The target was the MOSC domain-containing protein from Paracoccus.

Target sequence: MSIRLALIRRHPVKSVGGEGLERVHLTPARRLPGDREWAILTESGERLALASQTEGAPDRWLPKSAFLRGVLSPAVQAVEGGWQDGRLTLRHPSQGSLSIDPETEGQLLIDWLRPLWPADAAPPTRLVRGAAIWTDQKWPWISILSLDSLQDLENRLGRPLGTHRWRANLWIEGASPFAERDWMGRVIRIGAAELRVTDHVGRCDATSADTSTGTRDGDMVADLRRLYGHTQFGIFAEVVTGAEIRIQDEVLP

Starting minibinder: QDNEDDFEEELQEILEYFRLMMSELRRSPSADPSSIRSFVSEFMEFLAEFFKEFGEDPDDLFDFFDF

The two are predicted to dock like this:
Amino acid sequence: MSIRLALIRRHPVKSVGGEGLERVHLTPARRLPGDREWAILTESGERLALASQTEGAPDRWLPKSAFLRGVLSPAVQAVEGGWQDGRLTLRHPSQGSLSIDPETEGQLLIDWLRPLWPADAAPPTRLVRGAAIWTDQKWPWISILSLDSLQDLENRLGRPLGTHRWRANLWIEGASPFAERDWMGRVIRIGAAELRVTDHVGRCDATSADTSTGTRDGDMVADLRRLYGHTQFGIFAEVVTGAEIRIQDEVLP
Amino acid sequence: QDNEDDFEEELQEILEYFRLMMSELRRSPSADPSSIRSFVSEFMEFLAEFFKEFGEDPDDLFDFFDF
Repeated sequence: MSIRLALIRRHPVKSVGGEGLERVHLTPARRLPGDREWAILTESGERLALASQTEGAPDRWLPKSAFLRGVLSPAVQAVEGGWQDGRLTLRHPSQGSLSIDPETEGQLLIDWLRPLWPADAAPPTRLVRGAAIWTDQKWPWISILSLDSLQDLENRLGRPLGTHRWRANLWIEGASPFAERDWMGRVIRIGAAELRVTDHVGRCDATSADTSTGTRDGDMVADLRRLYGHTQFGIFAEVVTGAEIRIQDEVLP
Repeated sequence: QDNEDDFEEELQEILEYFRLMMSELRRSPSADPSSIRSFVSEFMEFLAEFFKEFGEDPDDLFDFFDF
């Protein structure tokens, strides 16, 4: 039984949306191209960023709580979409569709998202771009998840979960459930690319949202702990040999 | 994507940010006491908002600092 790359997903904006790709070029020591290149500051995050500026220091690291985070809003987890004809094109069950140039029209996204955001959290204020936005993880790693592992989890829970809630980059198929956990520290091959498996992906409560409805449908952290004894799902890997990868490429562990 | 569900882990990240920024401000030739006070004020507001988002009492915030 051969293992194949089943899905490639890119998430241009932290916590918001996501898109399927047929192929992508991987570059050593880099994240998936265009992944999480944008983020949304909250009001308190923006005030903090402005107060921390010093002369000649253009970009600054900020803690992840300075940005819009999906864990605070199940509704935001139902946003889908990505790039179409050079525009960020998003959709949501209760908000309809939005198509913007994120370089110049970020406020339209902020206004579009605001009804989805809880009243008792710092509201979103500004869409920003930058290499210094690393708040989910500080390493240039790619996440790899298994459809076979997902099927095992769905079987144990007795309900579908889908792939969107995980915000993963690569989905593989054709391995035994959770076989990818045994690849820790190895260099694996996907098509002509080589990746070193670096760590497990820890999961937070953002994965407890049903991405078709934008409502909480369980307690994923509690379920993972009960079923498997940990709160991890998926693996991270660092690209060590770059290449274009495509869906249906062979995966060699 | 992220493995933060832990109030303590996120709090430690925020406190590390504060430590780094205070170090940078104290070394900056252009920083004055007013700029430092402004940063500390905005940081305390940010931290209070963080406590509120996790359902913690913002008044407990002052137990973490001697300002």

All structures and outcomes came from comparing computer predictions, and none was measured.

## Trial 1: positions 4, 17 and 53

The substitutions p.Glu4Tyr/p.Tyr17His/p.Glu53Leu were predicted to be very harmful. Binder Tyr17 had rested against target Leu48, Trp61, Leu62 and Pro63 and hydrogen-bonded to Ser52. Binder Glu53 had formed a salt bridge with target Arg69, while binder Glu4 was peripheral. The variant could not be placed reliably, but a smaller, more polar histidine may have suited that hydrophobic patch poorly. The starting sequence remained the working design.

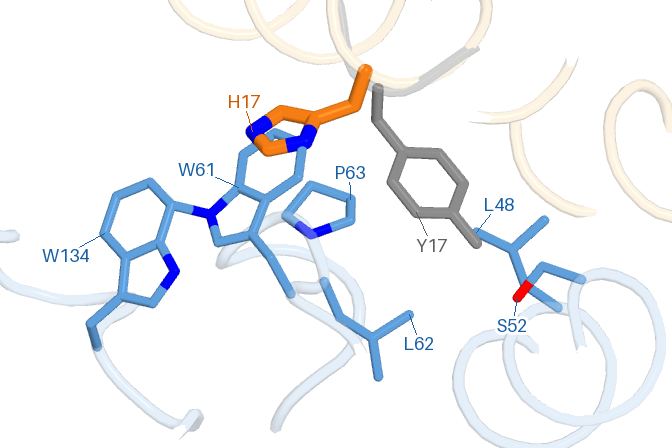
p.Tyr17His overlaid on the earlier pose, with the old side chain gray, the new one orange and target residues, including Leu48, Trp61 and Pro63, blue. Here and below, any dashes link polar atoms that lie close in one sampled model; the text goes by what most predictions agree on, which may be fewer bonds.

## Trial 2: positions 4 and 17

Predicted affinity decreased with p.Glu4Asp/p.Tyr17Ile, and the pair was dropped. Binder Asp4 gained a salt bridge to target Lys64, but Ile17 reached only target Pro63, and binder Glu13 lost its hydrogen bond to the Lys64 backbone. A branched aliphatic side chain probably could not cover the patch as a broad ring had.

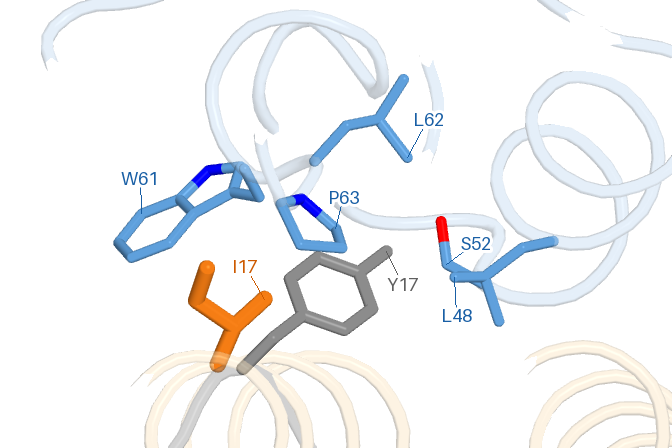
p.Tyr17Ile beside target Leu48, Ser52, Trp61, Leu62 and Pro63.

## Trial 3: positions 14 and 42

The pair p.Ile14Phe/p.Glu42Arg was expected to hurt badly and was discarded. Binder Ile14 had touched target Pro63, and binder Glu42 had paired with target Arg47. No dependable pose emerged. Reversing the charge plausibly turned attraction into repulsion, though the bulkier phenylalanine could also have contributed.

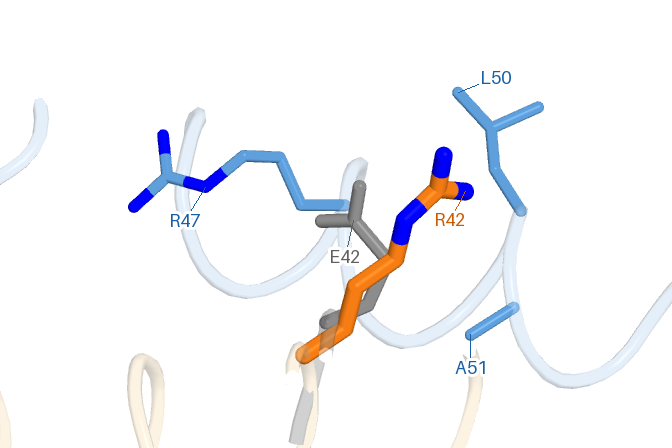
p.Glu42Arg near target Arg47, Leu50 and Ala51.

## Trial 4: positions 1 and 24

The combination p.Gln1Asn/p.Glu24Phe was predicted to be harmless but offered no advantage, so the working design stood. Binder residue 1 exchanged a hydrogen bond to target Arg36 for contact with Phe236. Binder residue 24 gave up its salt bridge to target Arg60 and lay against Thr54, Gly56, Ala57 and Pro58. The gains and losses may have cancelled.

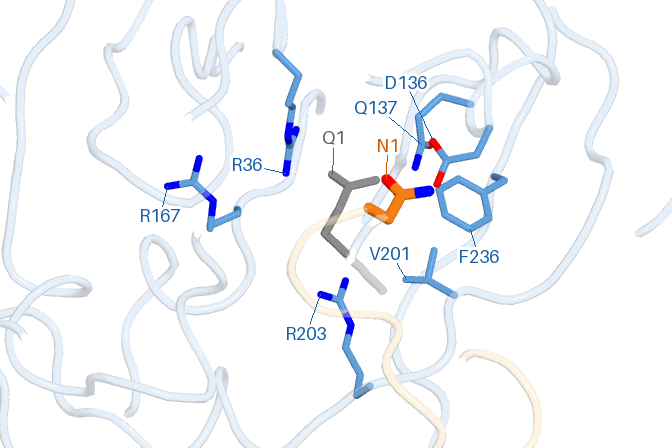
p.Gln1Asn among target residues including Arg36, Asp136 and Phe236.

## Trial 5: positions 5, 21 and 49

With p.Asp5Phe/p.Met21Trp/p.Glu49Trp, predicted affinity fell, and none was kept. Binder Asp5 had contacted target Cys204, binder Met21 had sat against target Ser52 and Arg60, and binder Glu49 had only grazed the surface. Three large rings may have been hard to accommodate, but the modelled placement was too uncertain to tell.

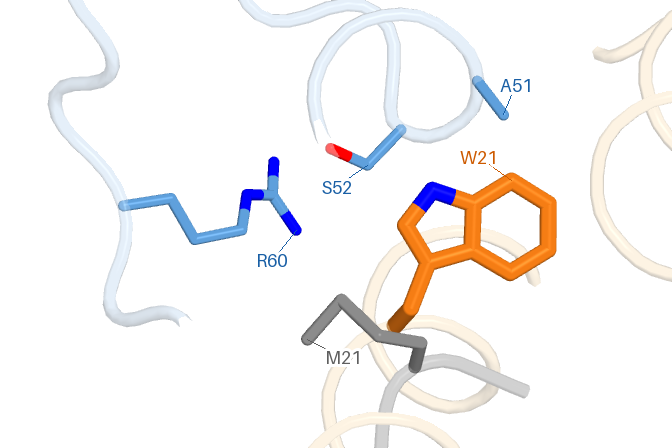
p.Met21Trp with target Ala51, Ser52 and Arg60.

## Trial 6: positions 2 and 10

The substitutions p.Asp2Ser/p.Glu10Asp were predicted to be helpful, and both entered the working design. Binder Asp2 had been close to the like-charged target Asp136. In a shifted pose, Ser2 hydrogen-bonded to target Asp219 and touched Val221, while binder Asp10 formed salt bridges with target Lys64 and Arg69. Binder Asp5 also paired with target Arg225, and binder Asp6 bonded to the backbone of target Asp205. Relief of repulsion may have contributed, but neither substitution was tested alone.

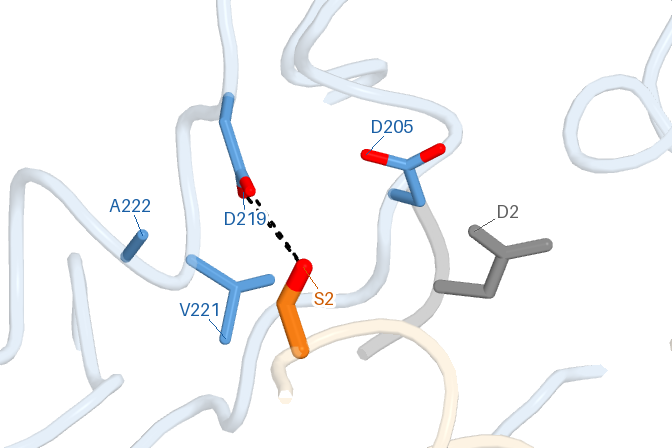
p.Asp2Ser near target Asp205, Asp219 and Val221, with the old binder overlaid on the new pose.

## Trial 7: positions 14 and 39

Predicted affinity dropped sharply with p.Ile14Val/p.Phe39Tyr, which was set aside. Binder Val14 still met target Pro63, and binder Tyr39 still met target Ala51 and Ser52, so local contacts did not explain the result. Farther away, binder Ser2 lost its hold on target Asp219 and Val221.

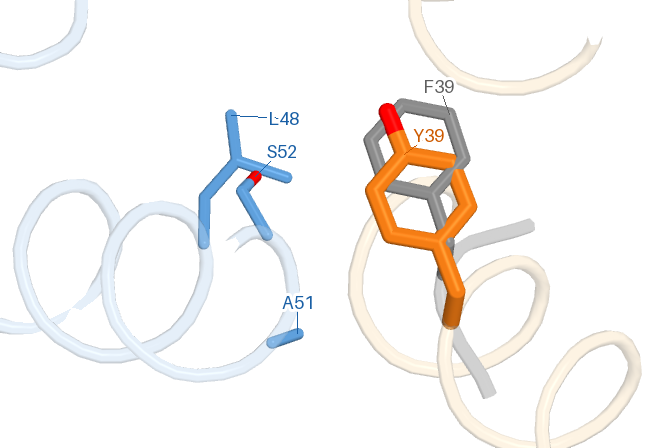
p.Phe39Tyr beside target Leu48, Ala51 and Ser52.

## Trial 8: positions 2 and 50

The pair p.Ser2Asn/p.Phe50Tyr was expected to hurt and was not retained. Binder Tyr50 lay closer against target Ser65, but the pose moved, and binder Asn2 found no stable partner to replace target Asp219 and Val221. Serine's compact hydroxyl may have fitted that site better than the longer amide.

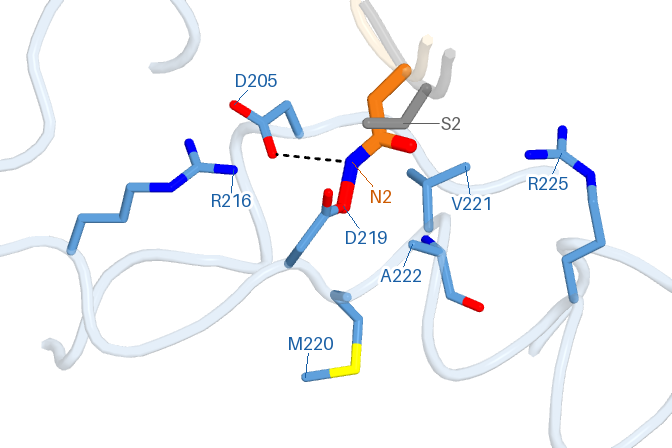
p.Ser2Asn among target residues including Asp205, Asp219 and Val221.

## Trial 9: positions 13 and 46

Introducing p.Glu13Tyr/p.Phe46Asn caused a large decrease in predicted affinity, leaving the working design unchanged. Binder Glu13 had engaged both the backbone and the charge of target Lys64. Binder Phe46 had covered target Ser44, Gly45, Leu48, Pro63, Ser65 and Ala66. The variant had no trustworthy pose, perhaps because a polar anchor and a hydrophobic one disappeared together.

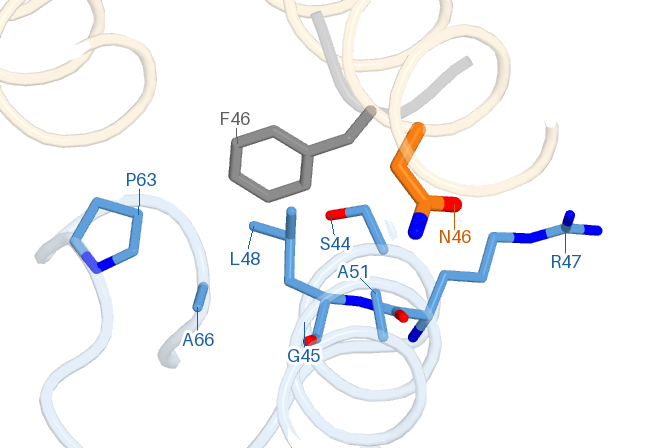
p.Phe46Asn with target residues including Ser44, Leu48, Pro63 and Ala66.

## Trial 10: positions 43 and 46

The substitutions p.Phe43Tyr/p.Phe46Leu were predicted to be harmful and were dropped. Binder Tyr43 only brushed target Leu48, against which the phenylalanine had packed, and binder Leu46 no longer reached target Gly45, Leu48 or Pro63. The pose shifted, and binder Ser2 and Asp5 lost their partners. Hydrophobicity alone may have been insufficient at position 46 without the reach of a ring.

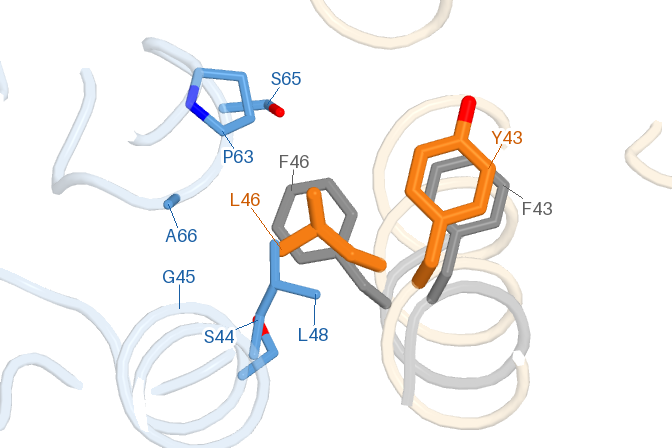
p.Phe43Tyr/p.Phe46Leu near target Ser44, Gly45, Leu48, Pro63, Ser65 and Ala66.

## Trial 11: positions 3 and 24

Predicted affinity increased with p.Asn3Arg/p.Glu24Asp, and both were carried forward. Binder Glu24 no longer had a steady partner in the working design, whereas Asp24 formed a salt bridge with target Arg60 and touched Pro58. Binder residue 3 made no lasting contact in either form. The shorter acid offered a plausible explanation, although an indirect effect of the arginine could not be excluded.

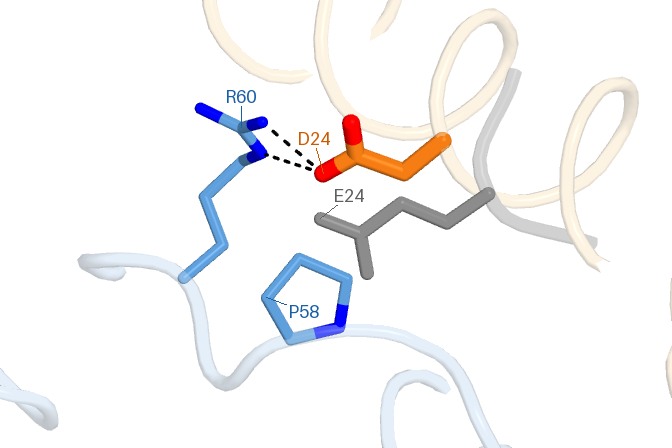
p.Glu24Asp beside target Pro58 and Arg60.

## Trial 12: positions 13 and 50

The combination p.Glu13Asp/p.Phe50Tyr was expected to hurt greatly and was rejected. Binder Asp13 kept the backbone hydrogen bond to target Lys64 but lost the salt bridge, which binder Glu9 took up. Binder Tyr50 stayed against target Ser65, while binder Glu49 and Glu53 lost contact with target Ala122 and Leu72, respectively. Tyr50 had now appeared in two setbacks, suggesting a poorly tolerated hydroxyl, though it was never isolated.

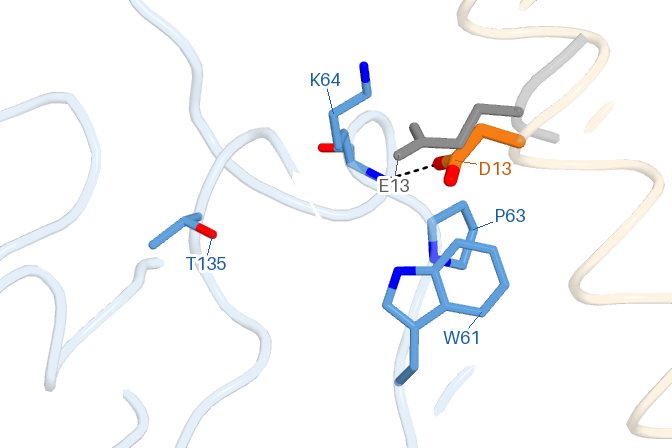
p.Glu13Asp with target Trp61, Pro63, Lys64 and Thr135.

## Trial 13: positions 1 and 10

The pair p.Gln1Ser/p.Asp10Glu was expected to help and joined the working design. Binder residue 1 still only skimmed target Asp219. The restored Glu10 kept the salt bridge to target Arg69, packed against Lys64 and Arg69, and hydrogen-bonded to Ser65. Its extra methylene probably gave useful reach, hinting that the gain in trial 6 owed more to binder Ser2 than to Asp10.

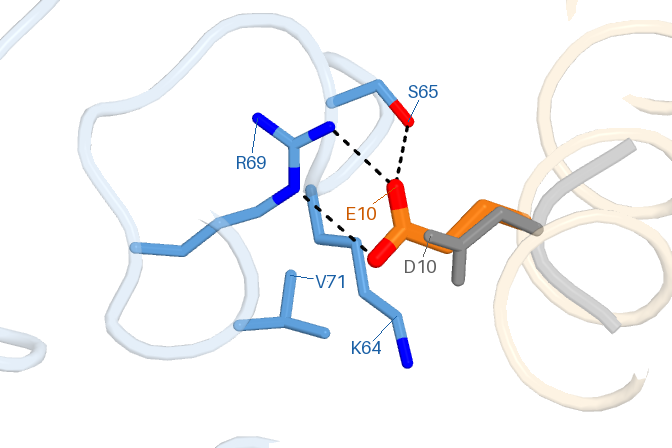
p.Asp10Glu near target Lys64, Ser65, Arg69 and Val71.

## Trial 14: positions 6 and 10

With p.Asp6Glu/p.Glu10Thr, predicted affinity decreased steeply, so neither was kept. Binder Asp6 had touched target Val71 and Cys204 and bonded to the Asp205 backbone; Glu6 turned to target Lys64 and Arg69 instead. Binder Thr10 retained only packing against target Lys64. The new salt bridges apparently could not make up for the contacts lost at both positions.

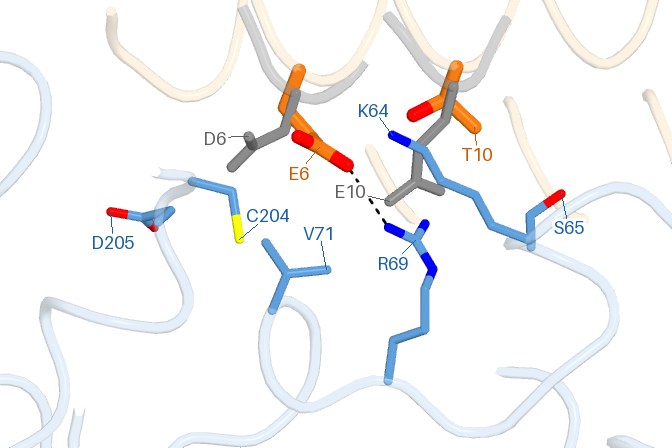
p.Asp6Glu/p.Glu10Thr among target Lys64, Ser65, Arg69, Val71, Cys204 and Asp205.

## Trial 15: positions 17, 35 and 49

The substitutions p.Tyr17Phe/p.Ser35Lys/p.Glu49Gln were predicted to be helpful and were adopted. Binder Phe17 kept a ring against target Leu48, Leu62 and Pro63 and regained contact with Trp61. Binder Ser35 had barely reached target Thr54, whereas the longer Lys35 hydrogen-bonded to the target backbone at Ala51 and Gln53. Binder Gln49 stayed against target Ser44 and Ala122 but lost a backbone hydrogen bond. The credit could not be divided among the three.

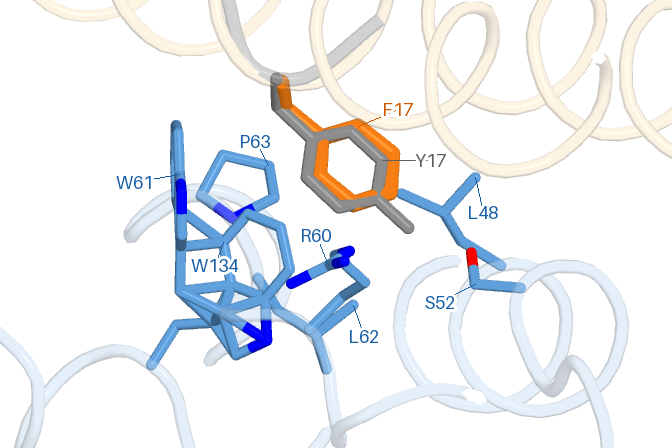
p.Tyr17Phe with target residues including Leu48, Trp61, Leu62 and Pro63.

## The final design

The design from trial 15 was the best overall, with predicted affinity far above that of the start and a confidently modelled interface. It carried p.Gln1Ser/p.Asp2Ser/p.Asn3Arg/p.Tyr17Phe/p.Glu24Asp/p.Ser35Lys/p.Glu49Gln, with position 10 back at its original glutamate.

Final sequence: SSREDDFEEELQEILEFFRLMMSDLRRSPSADPSKIRSFVSEFMEFLAQFFKEFGEDPDDLFDFFDF

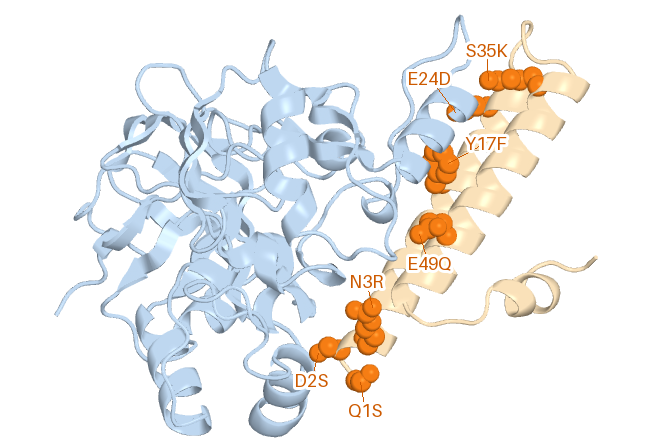
The final complex, with the target pale blue, the binder pale orange and side chains that differ from the start as orange spheres.

## What the predictions favored

The predictions favored an aromatic core over target Leu48 and Pro63, supplied by binder Phe17 (or tyrosine) and Phe46, and flanked by Ile14, Phe39 and Phe43. Around it they favored acids of suitable length: binder Glu10 and Glu13 at target Arg69 and Lys64, binder Asp24 at target Arg60, binder Glu42 at target Arg47, and binder Asp6 at the backbone of target Asp205. At the edges, a small hydroxyl at binder position 2 and a long hydrogen-bond donor at 35 accompanied gains.

Because substitutions always came in groups, the changes to avoid were also inferences. On the binder, they included smaller side chains at 17 or 46, a positive charge at 42, a shorter acid at 13, threonine at 10, resizing Ile14, and tyrosine in place of phenylalanine at 39, 43 or 50.